Nanobody variants against a mycobacterial TetR-family regulator

The target was a TetR-family transcriptional regulator from Mycobacterium, one of a large family of bacterial DNA-binding proteins. The site was mostly helical, with a few loop residues alongside.

The target sequence was: MFASRAALLGRVWLRAGYRFLKTQTALVDQALSASVRRAGVEAVVAAADAPVVFAEQYPDSSRLLLTVRREELLKSFLPNEIEIELRELDALLISLLTRLAVVIWDRKDTGAIDTITTCLMDLPTAVLLHRDRLGNKTARKHLHAAVRAVLEVGPPP

The starting nanobody was: QVQLQESGGGLVQPGGSLRLSCAASGFTFEFFIMSWVRQAPGEGREWVSAIGGFTNITYYADSVKGRFTIARDNVKNTLYLLMDSLKSDDTAVYYCARSYLVSGSIRYIDIWGQGTQVTVSS

The predicted pose of the binder on its target:
């Protein structure tokens, strides 16, 4: 085996990333199976909460994803197979965002997907991750409230 | 390349049984809801059954409850439909499908297989 440091880091990061998406997707599936009127809203809130659930279940993987940014990995000279797997991971995330937009609004357009991206990526990053507040119960409640507020506004027409 | 390939269709007598299989490739199978949909001659497409990826929760149309069993094998990337107590009304082309959500509507299907013929006749 003659993998570089970048290749080894990329492979460990991919494992953590797949594990995170499995956690997040399972939370969505569980919320949607509850057969409640606002199951779609609850699924988005659950998906936005995934960083907290993930950090509790997989603290080392959580720390890796917080410490090593995907964009920094892409600046490295990575083996072709690792770059392909990183793109496949992106495709899984985009599929989940699209699924949630379809569930809530029956839409697949950029505006609807961007609104779900705000809920799943932008808000958890700003409220929990940048401030190192994954263990903060009040910040978690603020995140949930913010996500619900964004969904109430909804996507652009 | 995303592909869904059905197999296991055929001719069977009323009351008989069949097992359909669907081989999936080109995507991470376990992340997706999978469905079976059928189309009888001269009819529109009718949703039959769905199964969740990680939860493995199963759903059935009323017309097949108690007779059909959906299953999946996430190691082999294969979806199954076990059909028991077949009736002439079950004669159709059966499609494997990837779905955005569990619904009695086919609107939420993003990928279709080619279909396999099931014929129930004396």
């Amino acid at each position: 085996m003659f993998a570089s440091r970048a290749a080894l880091l990329g492979r460990v990061w991919l494992r953590a990333g797949y594990r995170f998406l499995k956690t997040q997707t399972a939370l969505v599936d569980q919320a949607l199976s509850a057969s409640v009127r606002r199951a779609g809203v609850e699924a988005v809130v659950a998906a936005a909460d995934a960083p907290v659930v993930f950090a509790e279940q997989y603290p080392d993987s959580s720390r890796l994803l917080l410490t090593v940014r995907r964009e920094e990995l892409l600046k490295s000279f990575l083996p072709n197979e690792i770059e392909i797997e990183l793109r496949e991971l992106d495709a899984l995330l985009i599929s989940l965002l699209t699924r949630l937009a379809v569930v809530i609004w029956d839409r697949k357009d950029t505006g609807a997907i961007d609104t779900i991206t705000t809920c799943l990526m932008d808000l958890p990053t700003a409220v929990l991750l940048h401030r190192d507040r994954l263990g903060n119960k009040t910040a978690r409640k603020h995140l949930h409230a913010a996500v619900r507020a964004v969904l109430e506004v909804g996507p652009p027409p | 390349q995303v592909q869904l390939q059905e197999s296991g269709g055929g001719l069977v007598q009323p009351g008989g049984s069949l097992r359909l299989s669907c081989a999936a490739s080109g995507f991470t199978f376990e992340f997706f809801i999978m469905s079976w949909v059928r189309q009888a001659p001269g009819e529109g497409r009718e949703w039959v059954s769905a199964i969740g990826g990680f939860t493995n929760i199963t759903y059935y149309a009323d017309s097949v409850k108690g007779r059909f069993t959906i299953a999946r094998d996430n190691v082999k990337n294969t979806l199954y439909l076990l059909m028991d107590s077949l009736k002439s009304d079950d004669t159709a082309v059966y499609y494997c499908a990837r779905s955005y959500l569990v619904s009695g509507s086919i609107r939420y299907i993003d990928i279709w297989g080619q279909g396999t013929q099931v014929t129930v006749s004396s």

Residues were numbered sequentially along each chain, with no antibody numbering scheme. The site drew mainly on two stretches of the target, Y18 to A39 and L92 to K108. At the start, the binder's CDR1 loop touched both stretches, CDR2 lay against the first and CDR3 against the second.

All structures, and all verdicts on whether binding rose, fell or held steady, were computed rather than measured. Each design was compared with the best one up to that point, called the reference.

The first design carried L101Y in CDR3, a swap predicted to weaken binding greatly. The leucine had rested against target V103, and with tyrosine the nanobody could not be placed reliably on the target. The larger ring may have been hard to accommodate in the loop as it then stood.

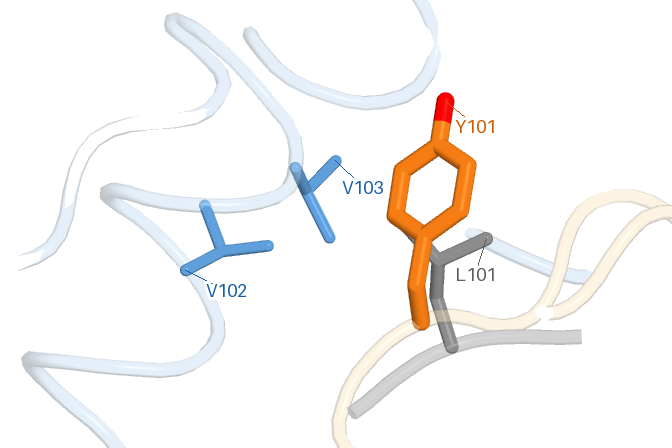
Binder swap L101Y near target V102 and V103, with the old side chain in gray, the new one in orange and target residues in blue. Only one of the repeated predictions is pictured each time, with dashes for its possible hydrogen bonds; only those that persist from model to model count as bonds in the text.

The next design combined E30Y and F31G in CDR1 with I57Y in CDR2, and was computed to be highly unfavorable. Binder F31 had packed against target L21, K22, T25 and L92, whereas binder E30 and I57 had only grazed target K22 and S33, respectively. No dependable pose emerged. Removing a ring that bridged both stretches of the site was a plausible cause, though the three swaps were not separated.

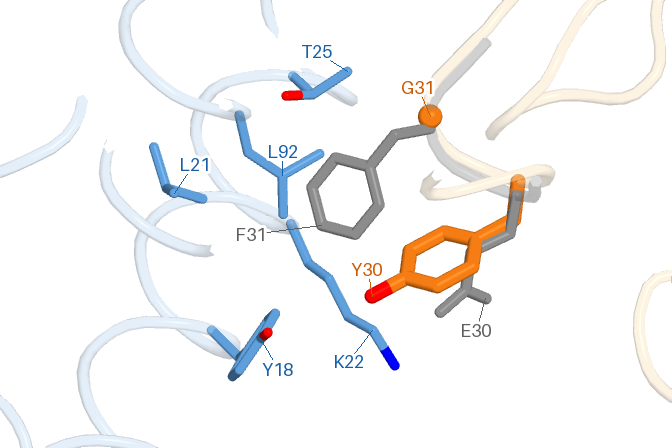
Binder swaps F31G and E30Y, overlaid on the reference pose, with target Y18, L21, K22, T25 and L92.

R107Q, in CDR3, made the nanobody far less likely to bind, by the model. The arginine had formed a salt bridge with target D106. Glutamine can donate hydrogen bonds but has no positive charge to pair with an aspartate, and this design found no convincing position on the target.

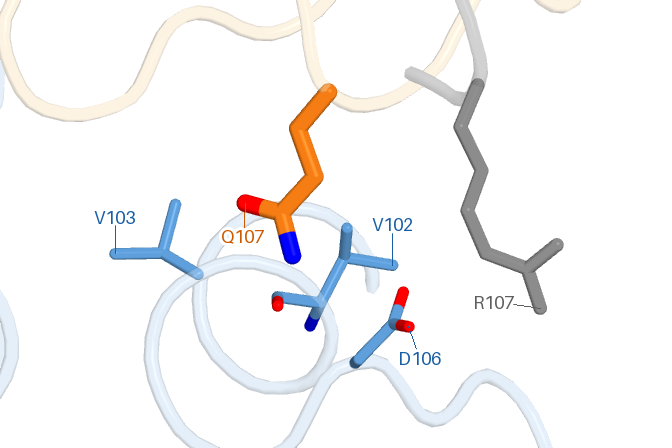
Binder swap R107Q, overlaid on the reference pose, with target V102, V103 and D106.

R107V, at the same position, was expected to hurt badly as well. Valine, short and nonpolar, offered nothing to replace the salt bridge to target D106, and the placement was again uncertain. Two such different replacements faring alike suggested that the arginine's charge and reach mattered.

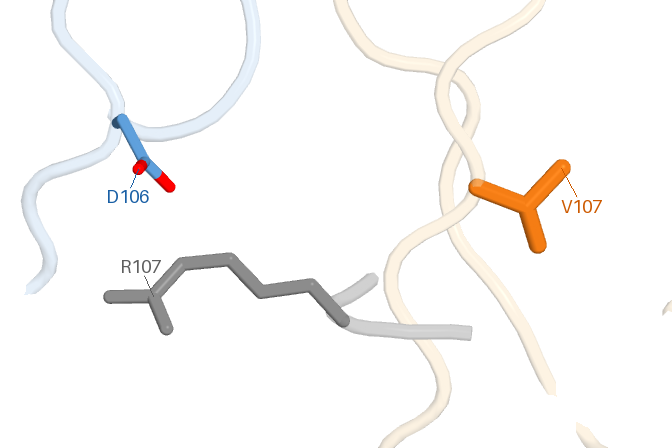
Binder swap R107V, overlaid on the reference pose, with target D106.

In CDR1, I33A was computed to be unfavorable. The isoleucine had only brushed target R99, yet the alanine design had no reliable pose. So light a contact did not explain the result, although the larger side chain might have supported the neighboring loops.

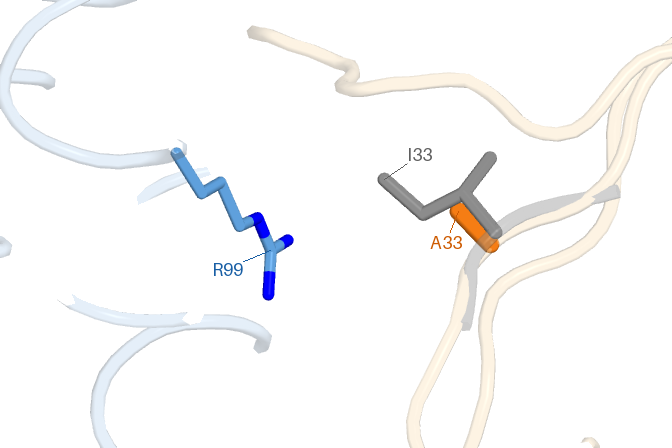
Binder swap I33A beside target R99.

Three adjacent CDR3 swaps, L101Y, V102P and S103R, came together, and the modelled interface improved greatly. Where the leucine had touched only target V103, binder Y101 also reached target L32 and A39. The other two positions had made no steady contact before. Now binder P102 lay against target L32, and binder R103 hydrogen-bonded to the backbone of target S33. Elsewhere, binder Y59 gained contact with target S33, while binder Y108 left target V102.

This design became the reference. Since L101Y alone had been strongly unfavorable, its effect evidently depended on its neighbors. Perhaps the proline shaped the loop and the arginine tethered it so that the ring could fit.

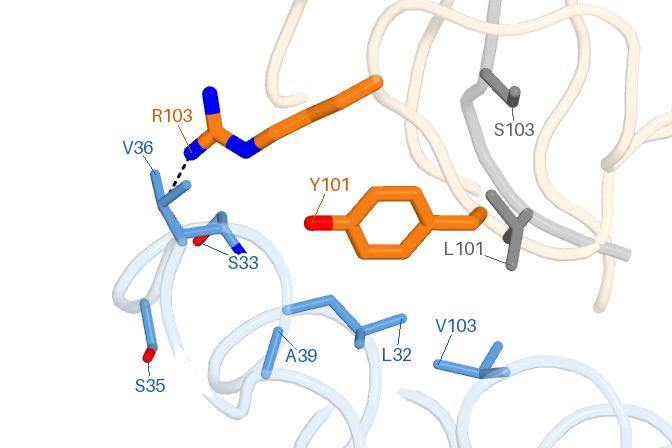
Binder swaps L101Y and S103R among target L32, S33, S35, V36, A39 and V103.

A design with E30D and F32Y in CDR1 and R103S in CDR3 was predicted to weaken binding sharply. Binder position 30 made no steady contact before or after. Binder Y32 kept the phenylalanine's contact with target S95, added a hydrogen bond to it and touched target L92, while binder Y100 and Y108 picked up target T98 and V102, respectively. The serine, however, lost the arginine's bond to the backbone of target S33. That loss may have outweighed the gains, but no swap was tested alone here.

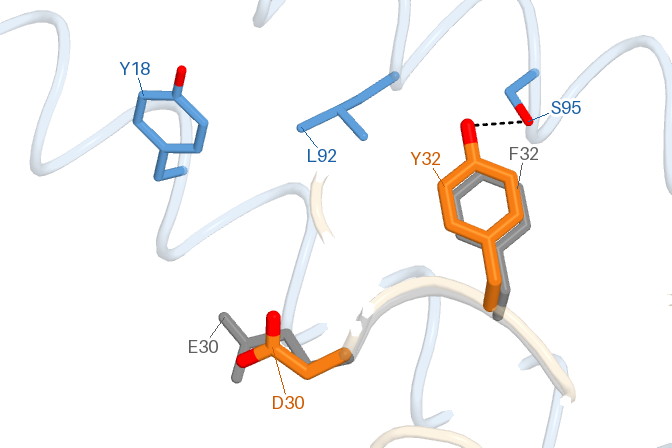
Binder swaps F32Y and E30D with target Y18, L92 and S95.

F54V, in CDR2, was expected to help. Valine kept the phenylalanine's packing against target K22, T25 and A26, and the position gained a backbone hydrogen bond with target D29. A smaller hydrophobic side chain probably let the loop settle closer to the helix. The swap was carried forward.

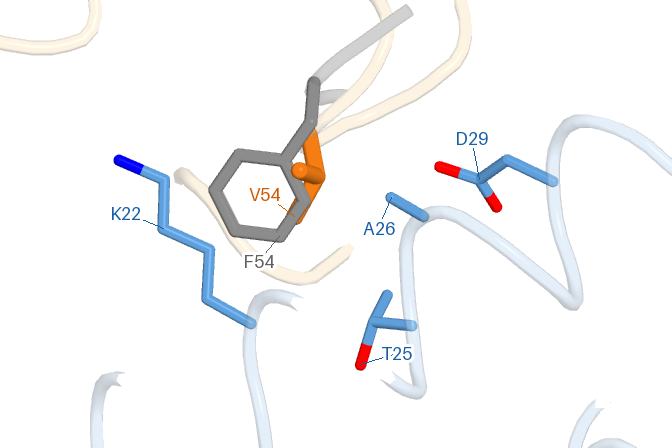
Binder swap F54V beside target K22, T25, A26 and D29.

With Y100D, P102A and R103Q together in CDR3, the nanobody was much less likely to bind, by the model. Binder Y100 had lain against target R99 and V102, and binder P102 against target L32. Binder R103 had bonded to the backbone of target S33 and touched target S35. The new design could not be positioned with confidence. It gave up an aromatic surface, a backbone constraint and a positive charge at once, so the blame could not be assigned.

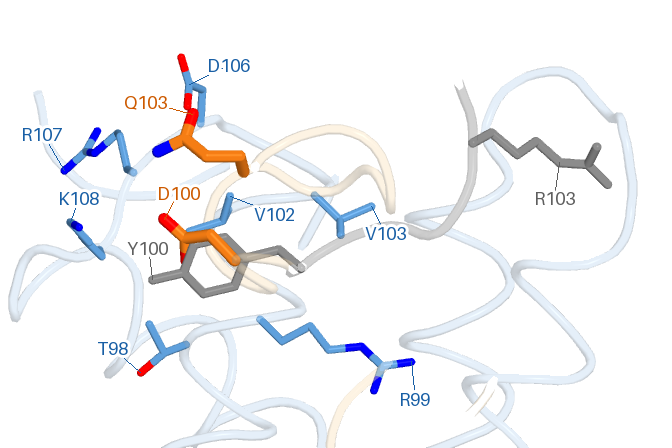
Binder swaps Y100D and R103Q, overlaid on the reference pose, with target residues including T98, R99, V102 and K108.

After T28P in CDR1, the modelled interface deteriorated markedly. Proline touched target L92 just as threonine had, and the only contact lost was in another loop, between binder P102 and target L32. The contacts hardly accounted for so large an effect. Proline restricts the backbone and lacks an amide hydrogen, which may have disturbed CDR1.

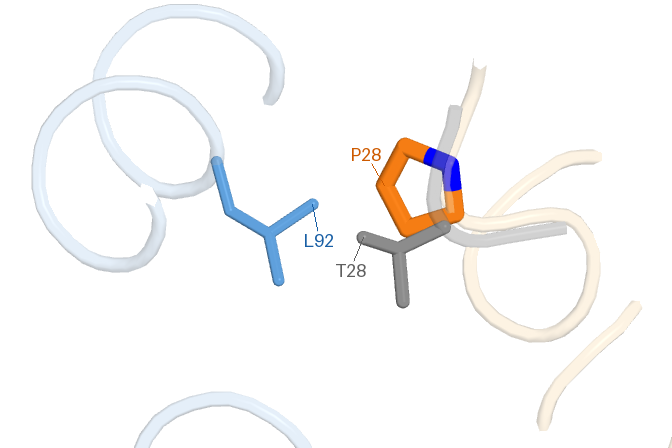
Binder swap T28P next to target L92.

T28K left predicted binding about the same. Lysine kept the contact with target L92, reached target Y18 and formed a salt bridge with target E88. An exposed salt bridge often barely repays the cost of shedding water and ordering a flexible side chain, which could explain why the extra contacts brought no clear gain. The reference kept its threonine.

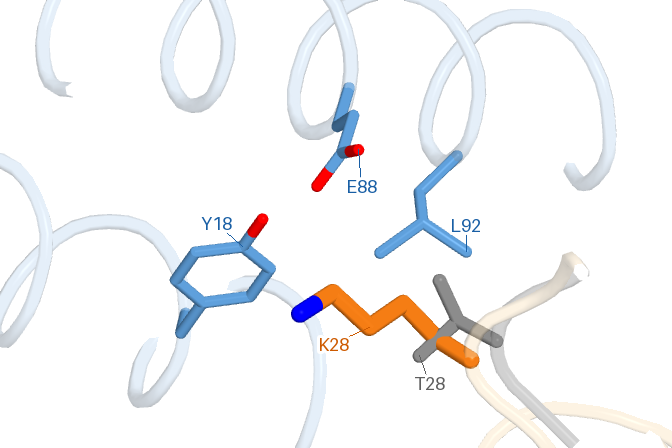
Binder swap T28K with target Y18, E88 and L92.

Back in CDR2, G53A was computed to be favorable. Glycine had scarcely met target D29, but alanine made a backbone hydrogen bond with it, and nearby binder T55 gained both backbone and side-chain hydrogen bonds to the same aspartate. Alanine is less flexible than glycine and may have held the loop in a shape suited to that acidic group. This design became the reference.

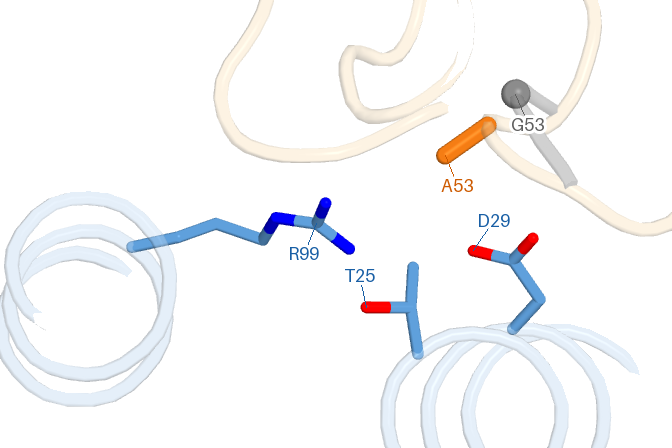
Binder swap G53A near target T25, D29 and R99.

The combination of T28M and E30M in CDR1 with R103N in CDR3 was expected to hurt severely. Binder M28 kept target L92 and added Y18. Binder M30 still touched target K22, but without the salt bridge that E30 made in the current reference. Binder R103 had been bonding to the backbone of target L32 and S33 and leaning on V36, whereas the shorter asparagine held no steady contact. Binder Y100 gained a backbone hydrogen bond with target R99. The lost polar contacts were likely culprits, though their shares were unknown.

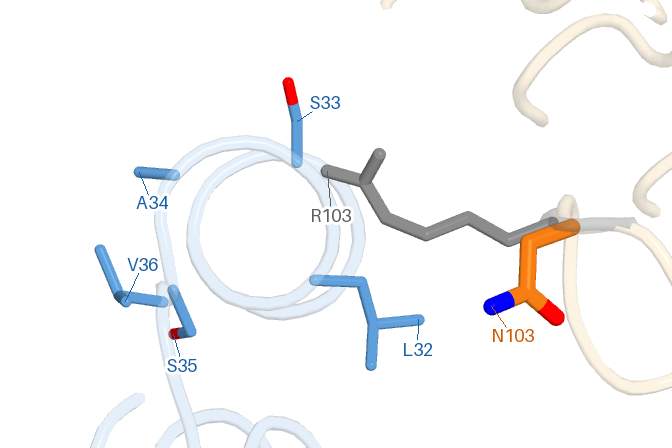
Binder swap R103N beside target L32 through V36.

Y101I, in CDR3, was predicted to weaken binding. Isoleucine kept target V103 but did not reach target L32 and A39 as the tyrosine had, and binder R103 lost its contact with target V36. New packing by binder Y100 on target T98, and by binder Y108 on target V102 and D106, did not compensate. In this version of the loop, the long aromatic side chain seemed valuable for spanning the hydrophobic patch.

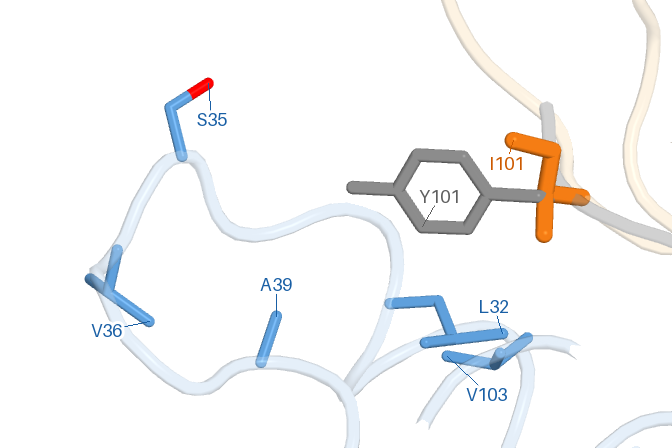
Binder swap Y101I with target L32, S35, V36, A39 and V103.

With R103Y in CDR3, the modelled interface deteriorated. Tyrosine preserved the hydrogen bond to the backbone of target S33 and touched S35, and binder Y100 gained a backbone bond with target R99. The arginine's bond to target L32 and its packing on V36 were gone. A single hydroxyl appeared to be only a partial substitute for a guanidinium group, which can donate to neighboring carbonyls at once.

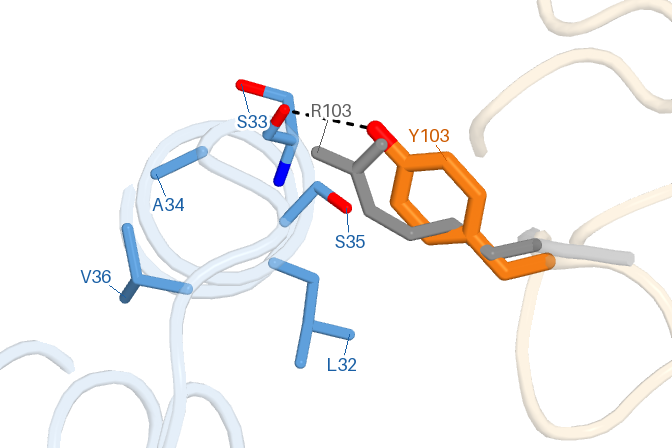
Binder swap R103Y alongside target L32 through V36.

A53L, in CDR2, was computed to be strongly unfavorable. Alanine had made a backbone hydrogen bond with target D29, and the leucine design yielded no trustworthy pose. Taken with the glycine result, this suggested room for a methyl group but not for a bulky, branched side chain.

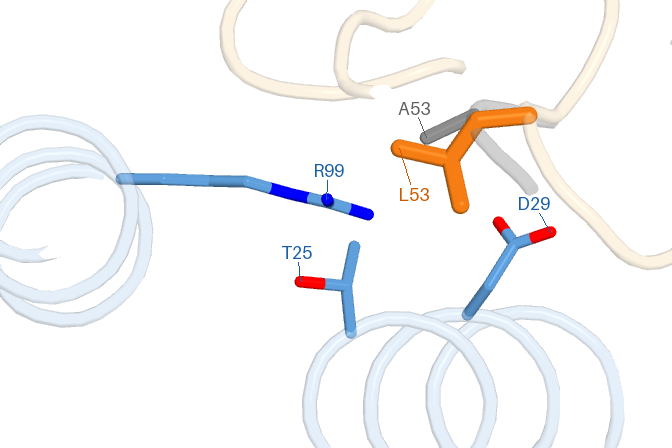
Binder swap A53L near target T25, D29 and R99.

R103P, in CDR3, was predicted to weaken binding greatly. Proline made no steady contact, giving up the bonds to the backbone of target L32 and S33 and the packing on V36. Binder Y100 traded target V102 for T98, and binder Y108 picked up target V102. Unlike tyrosine, proline could donate no hydrogen bond, and it may also have distorted the loop next to binder P102.

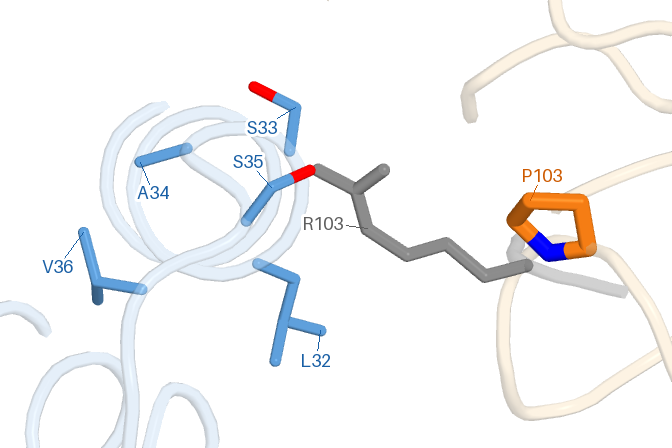
Binder swap R103P with target L32 through V36.

The best design overall carried G53A, F54V, L101Y, V102P and S103R. By the model, it was far more likely to bind than the starting nanobody, and its interface was predicted with confidence.

Its sequence was: QVQLQESGGGLVQPGGSLRLSCAASGFTFEFFIMSWVRQAPGEGREWVSAIGAVTNITYYADSVKGRFTIARDNVKNTLYLLMDSLKSDDTAVYYCARSYYPRGSIRYIDIWGQGTQVTVSS

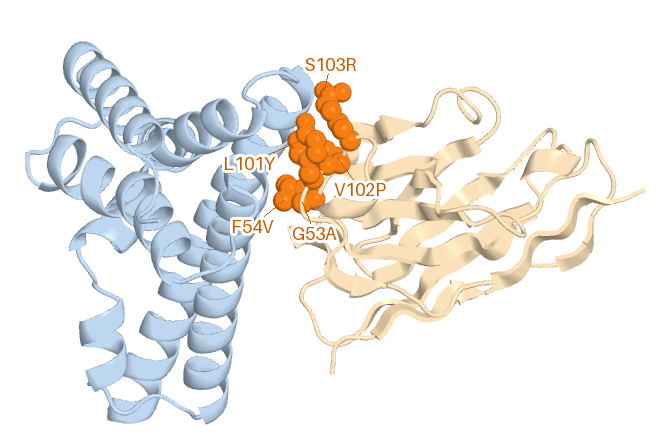
The final complex, with the target in pale blue, the binder in pale orange and side chains that differ from the start as orange spheres.

In CDR3, the predictions favored two arginines, binder R107 to pair with target D106 and binder R103 to bond with the backbone of target L32 and S33. They also favored tyrosine at binder position 101, spanning target L32, A39 and V103, though only in the company of binder P102 and R103. In CDR2, they preferred compact side chains, alanine at 53 and valine at 54, which joined binder T55 in hydrogen bonding to target D29. Binder F31 and Y100 supplied aromatic packing and binder E30 paired with target K22, although these were only ever changed in combinations.

The predictions argued against replacing either arginine, putting bulk at binder position 53, trimming binder I33 to alanine or placing proline at binder position 28, where lysine was tolerated. Extra contacts alone were not enough. The favored binder held both target aspartates and the backbone around target S33, with hydrophobic packing across both stretches of the site.